User: The target is the bacterial coenzyme PQQ synthesis protein D, PqqD: MPTSNQEVLSIVFRILEGLEYEVSPEGIVTILEKQEHKVQKFFRRLRFNIPKYKRISLDEYGSYIFLQIDGMKTVKDIGEKLEAKYGDKAQPLYERLLLFLNHIEVNCHYIEKINF

The starting binder is a nanobody: EVQLVESGGGLVQPGGSLRLSCAASGRISSTFKFGWFRQAPGKGRELVASIDWGDGETYYPDSVEGRFTISRDNAKRMVYLQMNSLRAEDTAVYYCAAYRHSPRGGGKTYWGQGTQVTVSS

The predicted pose of the binder on its target:
């Protein structure tokens, strides 16, 4: 059940403690997910070349949003930064922003809501 | 570990000004952002200003629209909040916060104990 627009715009996120990532000189964020499934560990024990980390790069839009997540800005605040940076190219502003934030929170577990 | 100590709160009349200070100790680097949050009774904690420790970039939500100014002094390890044109709705406990966003350690938030600001005639 979606909350009211004002309640959603007031949400503050933080990046999960311990989440590893890289930022390129161009500002592209790559998430480093540990590959700790027992099948992956089994093949590493047999000395197969199975990487310890899975690398997931965000596009330019997602990288910018990710870097705005600082435990301080609300969704509304991040939207204002997006509009300032991208103008009309960020439209539909909050629909795209909220879809992305929901994805990286719920599906990826990269971020979490801060409850005061 | 980072420790934050706020000071400068108090009682002020509407229209008045107040300057809050936040003294930071511990390891602080260019990856830190500092912010001031406030929490009025019965309400959630909300950001009123933030500043990047490294490059000094600031951010202000619309609710404080031009009345508050955040600043930092890297050499003294201080963060300040200048509050002007204070209103009754600015009454709250004000918290200094630091957020580290480290590629190897993810996000970590540190909080001070808070300082009371009361705007009353």
């Amino acid at each position: 059940m979606p909350t009211s627009n004002q309640e959603v715009l007031s949400i503050v996120f933080r990046i999960l403690e311990g989440l590893e990532y890289e930022v390129s000189p161009e500002g592209i964020v790559t998430i480093l997910e540990k590959q700790e499934h027992k099948v992956q560990k089994f093949f590493r024990r047999l000395r197969f070349n199975i990487p310890k980390y899975k690398r997931i790069s965000l596009d330019e839009y997602g990288s910018y949003i990710f870097l705005q997540i600082d435990g301080m800005k609300t969704v509304k605040d991040i939207g204002e930064k997006l509009e300032a940076k991208y103008g009309d190219k960020a439209q539909p502003l909050y629909e795209r922003l909220l879809l992305f934030l929901n994805h990286i929170e719920v599906n990826c577990h990269y971020i979490e809501k801060i409850n005061f | 570990e980072v420790q934050l100590v706020e000071s400068g709160g108090g009682l002020v009349q509407p229209g008045g000004s107040l300057r809050l200070s936040c003294a930071a100790s511990g390891r602080i680097s260019s990856t830190f952002k500092f912010g001031w949050f406030r929490q009025a009774p019965g309400k959630g904690r909300e950001l009123v200003a933030s500043i990047d420790w490294g490059d000094g970039e600031t951010y202000y939500p619309d609710s404080v629209e031009g009345r508050f100014t955040i600043s930092r002094d890297n050499a003294k390890r201080m963060v300040y909040l200048q509050m002007n044109s204070l209103r009754a709705e600015d009454t709250a406990v004000y918290y200094c916060a630091a957020y580290r966003h480290s590629p190897r350690g993810g996000g970590k938030t540190y909080w001070g104990q808070g300082t009371q600001v009361t705007v009353s005639s």

How does it sit on the target?

Advisor: The predictions do not settle on a placement, so no contacts can be assigned. All structures and binding effects here are computed, with no experimental measurements. Numbering runs sequentially along each chain, without an antibody scheme. Each mutant edits the best nanobody so far, called the reference.

User: Should glycine 35 to serine with tyrosine 99 to arginine be considered a gain-of-binding mutant?

Advisor: No, it is predicted to lose binding. CDR1 gains a hydroxyl, and CDR3 trades an aromatic ring for a positive charge. Neither design docks reliably, so contacts cannot explain the loss.

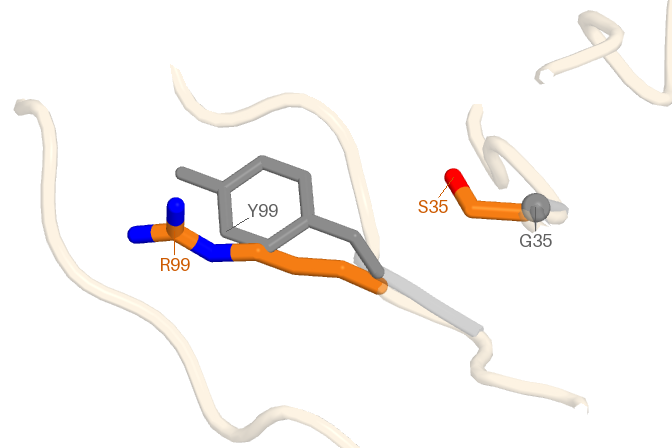
Glycine 35 to serine and tyrosine 99 to arginine, old binder overlaid on the new pose, with old side chains gray, new ones orange and no target residues (otherwise blue) close enough to draw. Dashes in these pictures mark polar contacts in a single prediction; only those that persist from model to model count as bonds in the text.

User: Evaluate how glycine 107 to serine affects this binder.

Advisor: It probably matches the reference. Serine restricts the CDR3 backbone more than glycine does, but the placement stays uncertain and the edit is not kept.

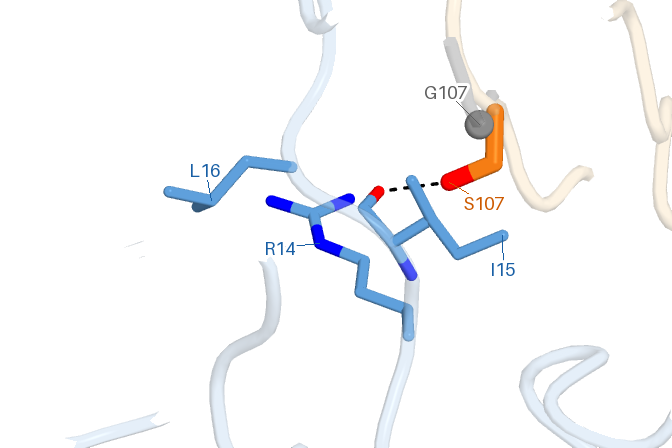
Glycine 107 to serine, with target Arg14, Ile15 and Leu16.

User: Classify lysine 33 to isoleucine as affinity-enhancing, affinity-reducing or neutral.

Advisor: Affinity-reducing, by prediction. A flexible, positive CDR1 side chain becomes branched and hydrophobic. With no dependable pose, no particular interaction can be blamed.

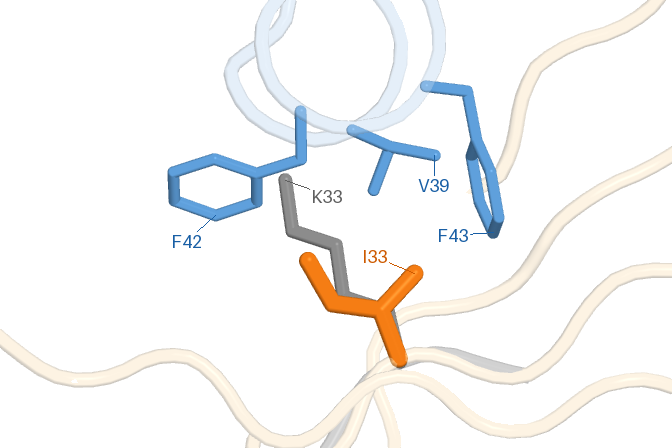
Lysine 33 to isoleucine, old binder overlaid on the new pose, with target Val39, Phe42 and Phe43.

User: Is proline 103 to glycine a downgrade?

Advisor: No, it is computed to be essentially a lateral move. Removing the proline ring should loosen CDR3, but the binding site remains unresolved and the reference stays.

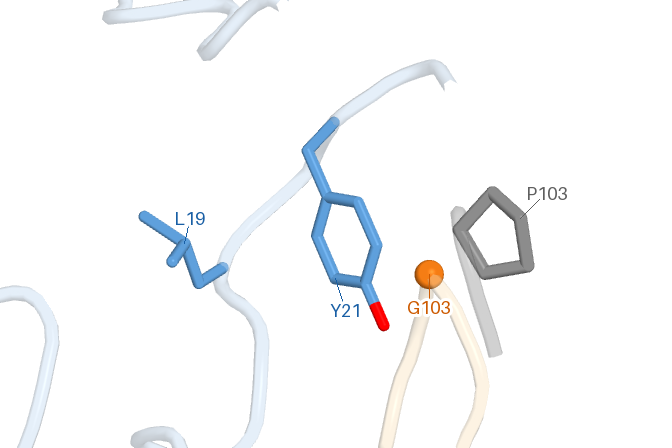
Proline 103 to glycine, with target Leu19 and Tyr21.

User: Does lysine 33 to isoleucine plus glycine 107 to serine bind more tightly than the reference?

Advisor: No, less tightly in the predictions, and still without a clear placement. The separate edits point to the change at 33 as the likelier cause.

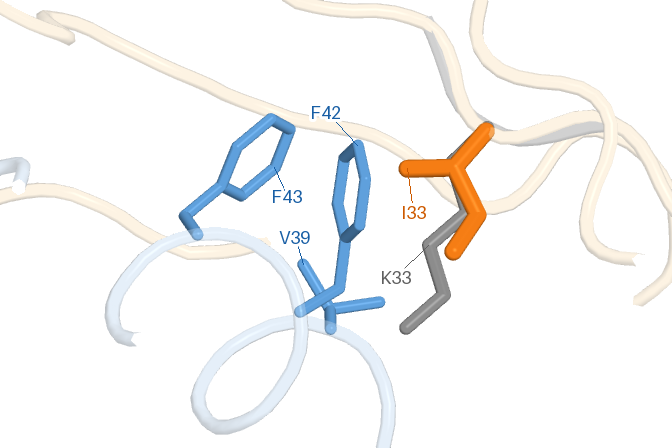
Lysine 33 to isoleucine, old binder overlaid on the new pose, with target Val39, Phe42 and Phe43.

User: Is tyrosine 59 to leucine with tyrosine 99 to tryptophan a gain-of-binding mutant?

Advisor: No, it loses predicted binding. CDR2 gives up an aromatic ring and its hydroxyl, while CDR3 gets a larger ring. There are no trustworthy contacts, and the two effects cannot be separated.

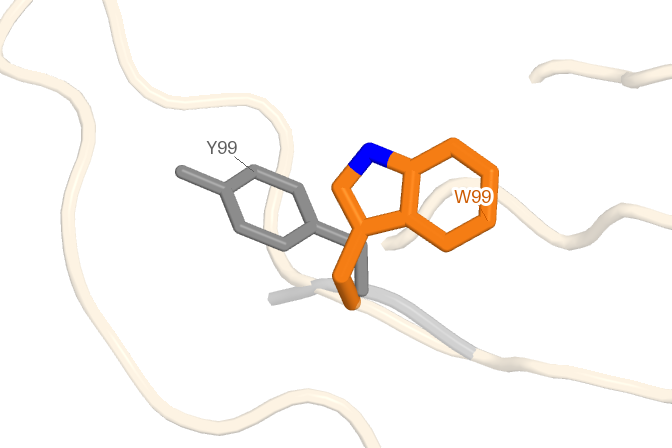
Tyrosine 99 to tryptophan, old binder overlaid on the new pose, with no target residue close enough to draw.

User: Evaluate threonine 31 to serine together with glycine 105 to serine.

Advisor: It probably matches the reference. These small changes remove a methyl from CDR1 and add a short polar side chain to CDR3. The docking remains ambiguous, and neither is kept.

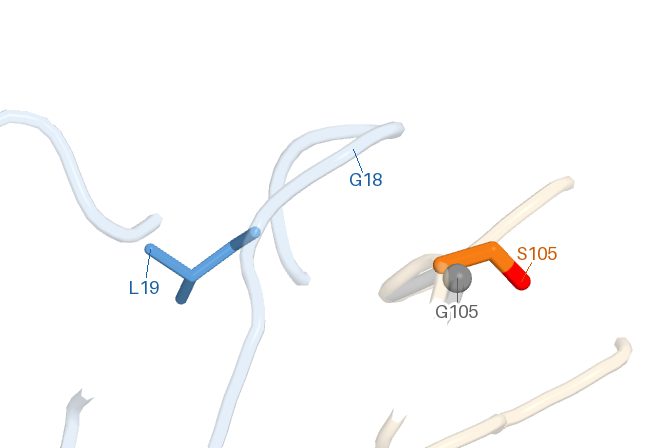
Glycine 105 to serine, with target Gly18 and Leu19.

User: How would you classify serine 50 to tyrosine?

Advisor: As affinity-reducing in the predictions. A large ring replaces a small CDR2 side chain. Crowding is conceivable, but there is no firm pose to check it against.

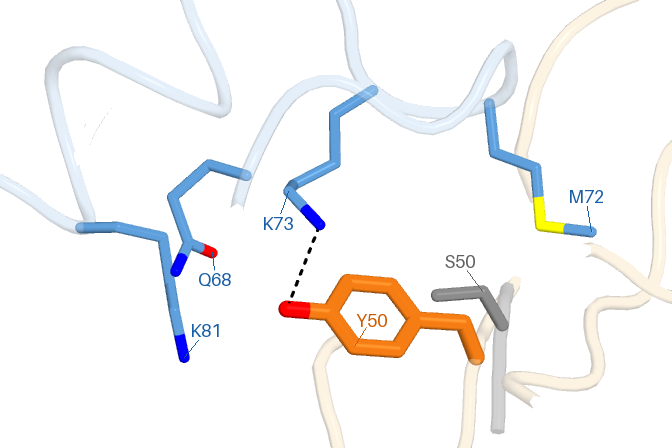
Serine 50 to tyrosine, with target Gln68, Met72, Lys73 and Lys81.

User: Should serine 102 to phenylalanine with proline 103 to methionine be considered a downgrade?

Advisor: Yes, a predicted downgrade. Adding neighboring hydrophobic side chains to CDR3 yields no definite interface, and either edit could be responsible.

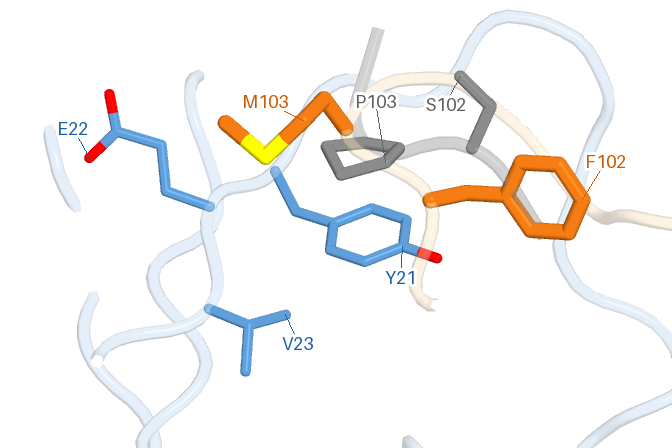
Serine 102 to phenylalanine and proline 103 to methionine, with target Tyr21, Glu22 and Val23.

User: Does glycine 35 to leucine with threonine 109 to lysine bind more tightly?

Advisor: No, it is expected to bind less tightly. CDR1 gains bulk and CDR3 a positive charge, but with the nanobody still unplaced, the cause is unclear.

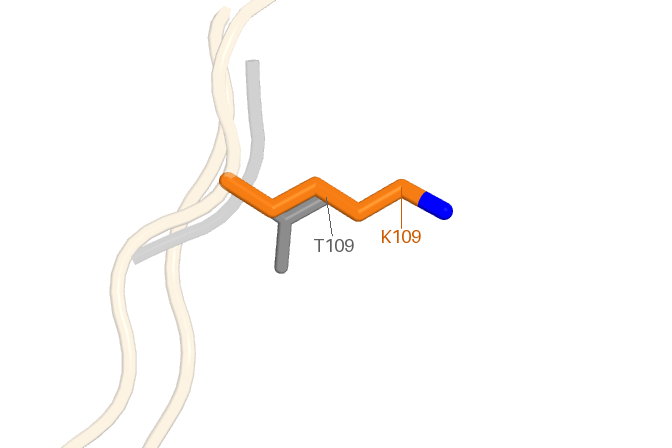
Threonine 109 to lysine, old binder overlaid on the new pose, with no target residue close enough to draw.

User: Does tyrosine 99 to glutamine count as a gain of binding?

Advisor: No, it is modelled as a loss. Swapping this CDR3 ring for a flexible amide is unfavorable on its own here, though no reliable contacts show why.

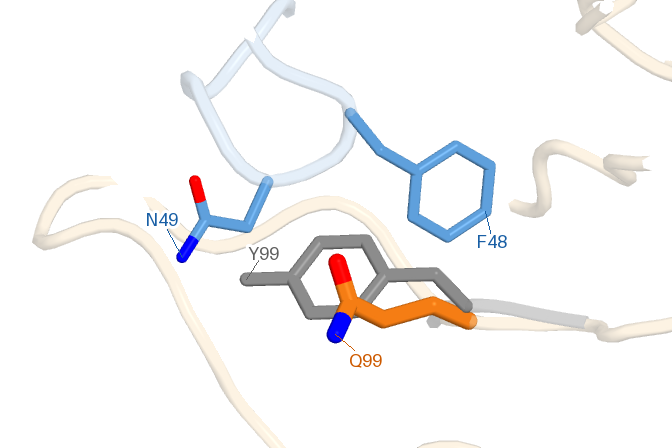
Tyrosine 99 to glutamine, old binder overlaid on the new pose, with target Phe48 and Asn49.

User: Evaluate tyrosine 59 to glutamate against the reference.

Advisor: It probably underperforms. The ring or hydroxyl of this CDR2 tyrosine may be useful, or a negative charge unwelcome. The uncertain docking cannot distinguish these possibilities.

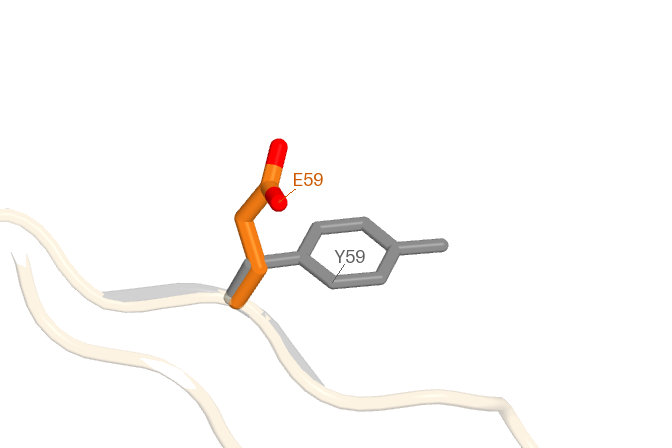
Tyrosine 59 to glutamate, old binder overlaid on the new pose, with no target residue close enough to draw.

User: Classify histidine 101 to glutamine.

Advisor: Affinity-enhancing, by a large predicted margin, and it becomes the reference. The nanobody now takes a defined position, with Gln101 in CDR3 just brushing target Ile15 and Tyr21. Such light contact does not explain so large a gain. Perhaps the slimmer, more flexible amide lets the loop settle where the histidine ring could not.

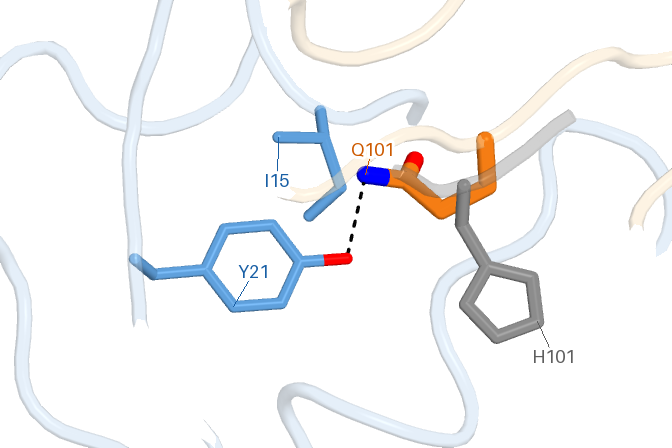
Histidine 101 to glutamine, with target Ile15 and Tyr21.

User: Is lysine 33 to isoleucine with tyrosine 99 to asparagine a downgrade from this reference?

Advisor: Yes, a large predicted downgrade, and the defined pose disappears. In the reference, binder Lys33 lies against target Asp70 and Met72 and forms a salt bridge with Asp70, despite the like charge of target Lys73 nearby. Binder Tyr99 rests against target Arg14, Asp70 and Gly71 and hydrogen-bonds to the Ile15 backbone. Isoleucine cannot make that salt bridge, but this mutant does not separate the two edits.

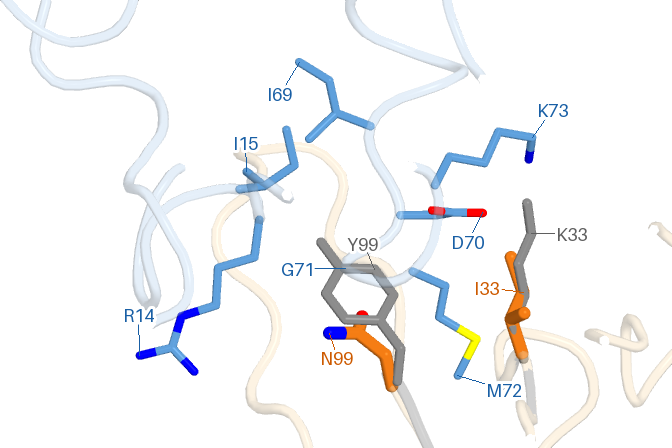
Lysine 33 to isoleucine and tyrosine 99 to asparagine, overlaid on the earlier pose, with target Arg14, Ile15 and Ile69 through Lys73.

User: On this reference, does lysine 33 to isoleucine plus glycine 107 to serine bind more tightly?

Advisor: No, far less tightly by prediction, again with no settled placement. Binder Lys33 gives up its salt bridge to target Asp70, and Gly107, which grazes target Arg14, Ile15 and Glu17, acquires a side chain. Every mutant with Ile33 has fallen behind, which suggests the lysine matters.

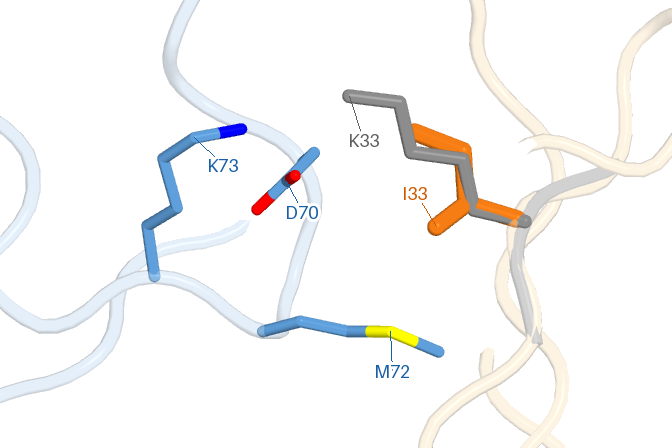
Lysine 33 to isoleucine, overlaid on the earlier pose, with target Asp70, Met72 and Lys73.

User: Is glycine 107 to serine alone a gain of binding now?

Advisor: No, it loses predicted binding, though less than the double edit. Binder Ser107 presses against target Ile15 and hydrogen-bonds to its backbone, where glycine made only light contact, so the contacts do not explain the loss. Glycine's flexibility may matter once the loop is docked, which would fit the earlier neutral result. The pose survives, implicating Ile33 in the previous collapse.

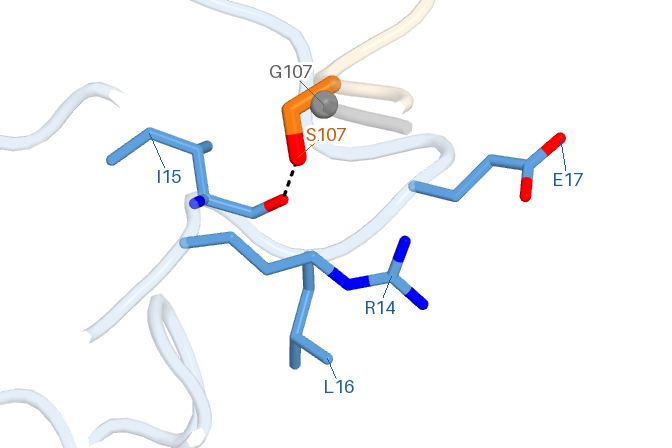
Glycine 107 to serine, with target Arg14, Ile15, Leu16 and Glu17.

User: Evaluate tyrosine 99 to asparagine together with threonine 109 to serine.

Advisor: It probably outperforms the reference by a wide margin, and both CDR3 edits are carried forward. Binder Asn99 loses the tyrosine's contacts with target Arg14 and Ile15, but stays against Asp70 and Gly71 and hydrogen-bonds to the Asp70 backbone. Binder Thr109 only skimmed target Arg14 and Ile114, whereas Ser109 lies against Arg14 and hydrogen-bonds to it.

The smaller side chains may fit together, with serine taking over at Arg14. Neither edit is tested alone, and every other mutant replacing Tyr99 fares worse than its reference, so the credit belongs to the pair.

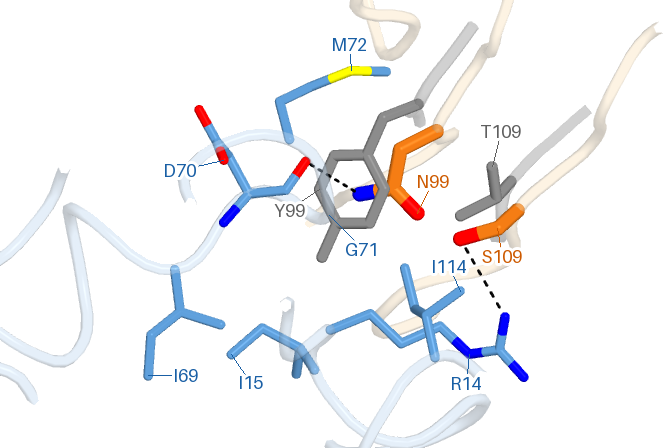
Tyrosine 99 to asparagine and threonine 109 to serine, with target Arg14, Ile15, Ile69 through Met72, and Ile114.

User: Classify glycine 35 to phenylalanine.

Advisor: Strongly affinity-reducing in the predictions. Binder Gly35 sits just within reach of target Met72, and with phenylalanine there the complex no longer has a dependable arrangement. There may be no room for a side chain. That fits the earlier serine and leucine mutants, although both carried a second edit.

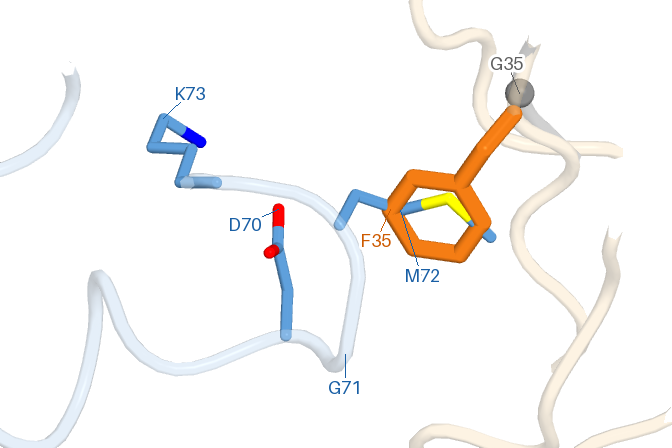
Glycine 35 to phenylalanine, overlaid on the earlier pose, with target Asp70, Gly71, Met72 and Lys73.

User: Should proline 103 to tyrosine be considered a downgrade?

Advisor: Yes, a predicted downgrade. Binder Tyr103 keeps proline's packing and backbone hydrogen bond with target Tyr21, and also reaches Val23. Elsewhere, binder Asp62 comes against target Glu80, another negative charge. Binder Gly106 loses its backbone bond to target Leu19, while Asn99 and Ser109 lose their packing against target Asp70 and Arg14, respectively. The bulky ring may shift CDR3, costing more than it adds.

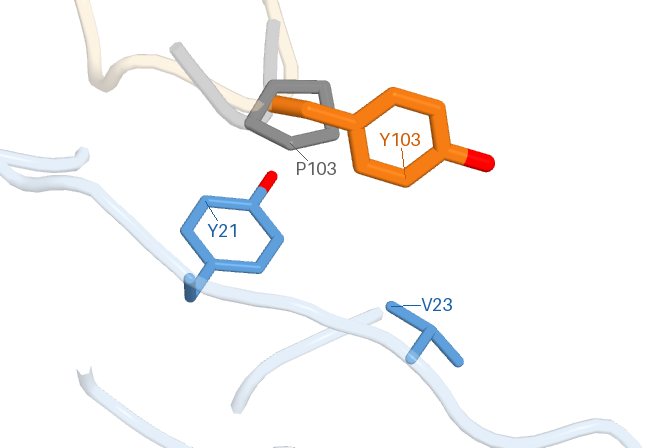
Proline 103 to tyrosine, with target Tyr21 and Val23.

User: Which design is best overall?

Advisor: The one combining histidine 101 to glutamine, tyrosine 99 to asparagine and threonine 109 to serine. It is predicted to bind far better than the start, with a confidently placed interface.

Its sequence is: EVQLVESGGGLVQPGGSLRLSCAASGRISSTFKFGWFRQAPGKGRELVASIDWGDGETYYPDSVEGRFTISRDNAKRMVYLQMNSLRAEDTAVYYCAANRQSPRGGGKSYWGQGTQVTVSS

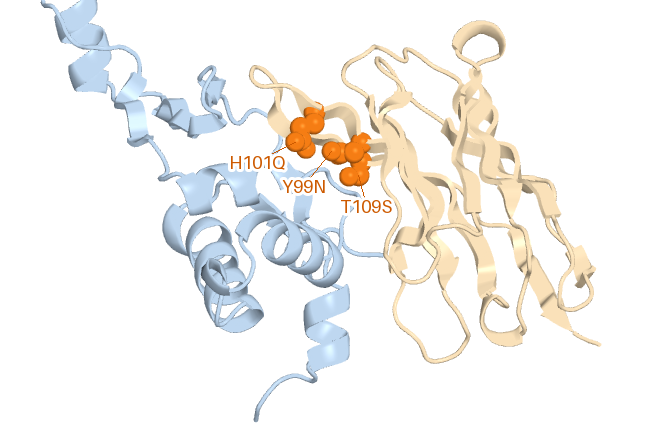
The whole final complex, target pale blue and binder pale orange, with side chains that differ from the start as orange spheres.

User: What does this target want from a binder?

Advisor: The predictions favor a CDR3 that pairs backbone to backbone with the target's strands and loop from Ile15 to Tyr21. Binder Pro103, Gly105, Gly106 and Gly107 hydrogen-bond this way to target Tyr21, Gly18, Leu19 and Ile15, respectively. Modest polar side chains flank that stretch: binder Gln101 meets target Ile15 and the Ile69 backbone, Asn99 the Asp70 backbone, and Ser109 the target's Arg14.

Positive charges suit target Asp70 and Glu17, which form salt bridges with binder Lys33 and Arg100, respectively. Target Met72 is surrounded by binder Lys33, Phe37, Leu47 and Ser50. Framework Phe37, Arg45 and Trp111 cover target Phe116, though these positions and Arg100 are untested. Binder Tyr59 lies against target Lys73 and Asp77 and hydrogen-bonds to Glu80.

The predictions favor keeping lysine at binder position 33, tyrosine at 59, glutamine at 101 and glycine at 107, with Asn99 and Ser109 as a pair. They argue against bulk at 35, 50 and 103, and against gaining one local contact at the expense of the whole loop's fit.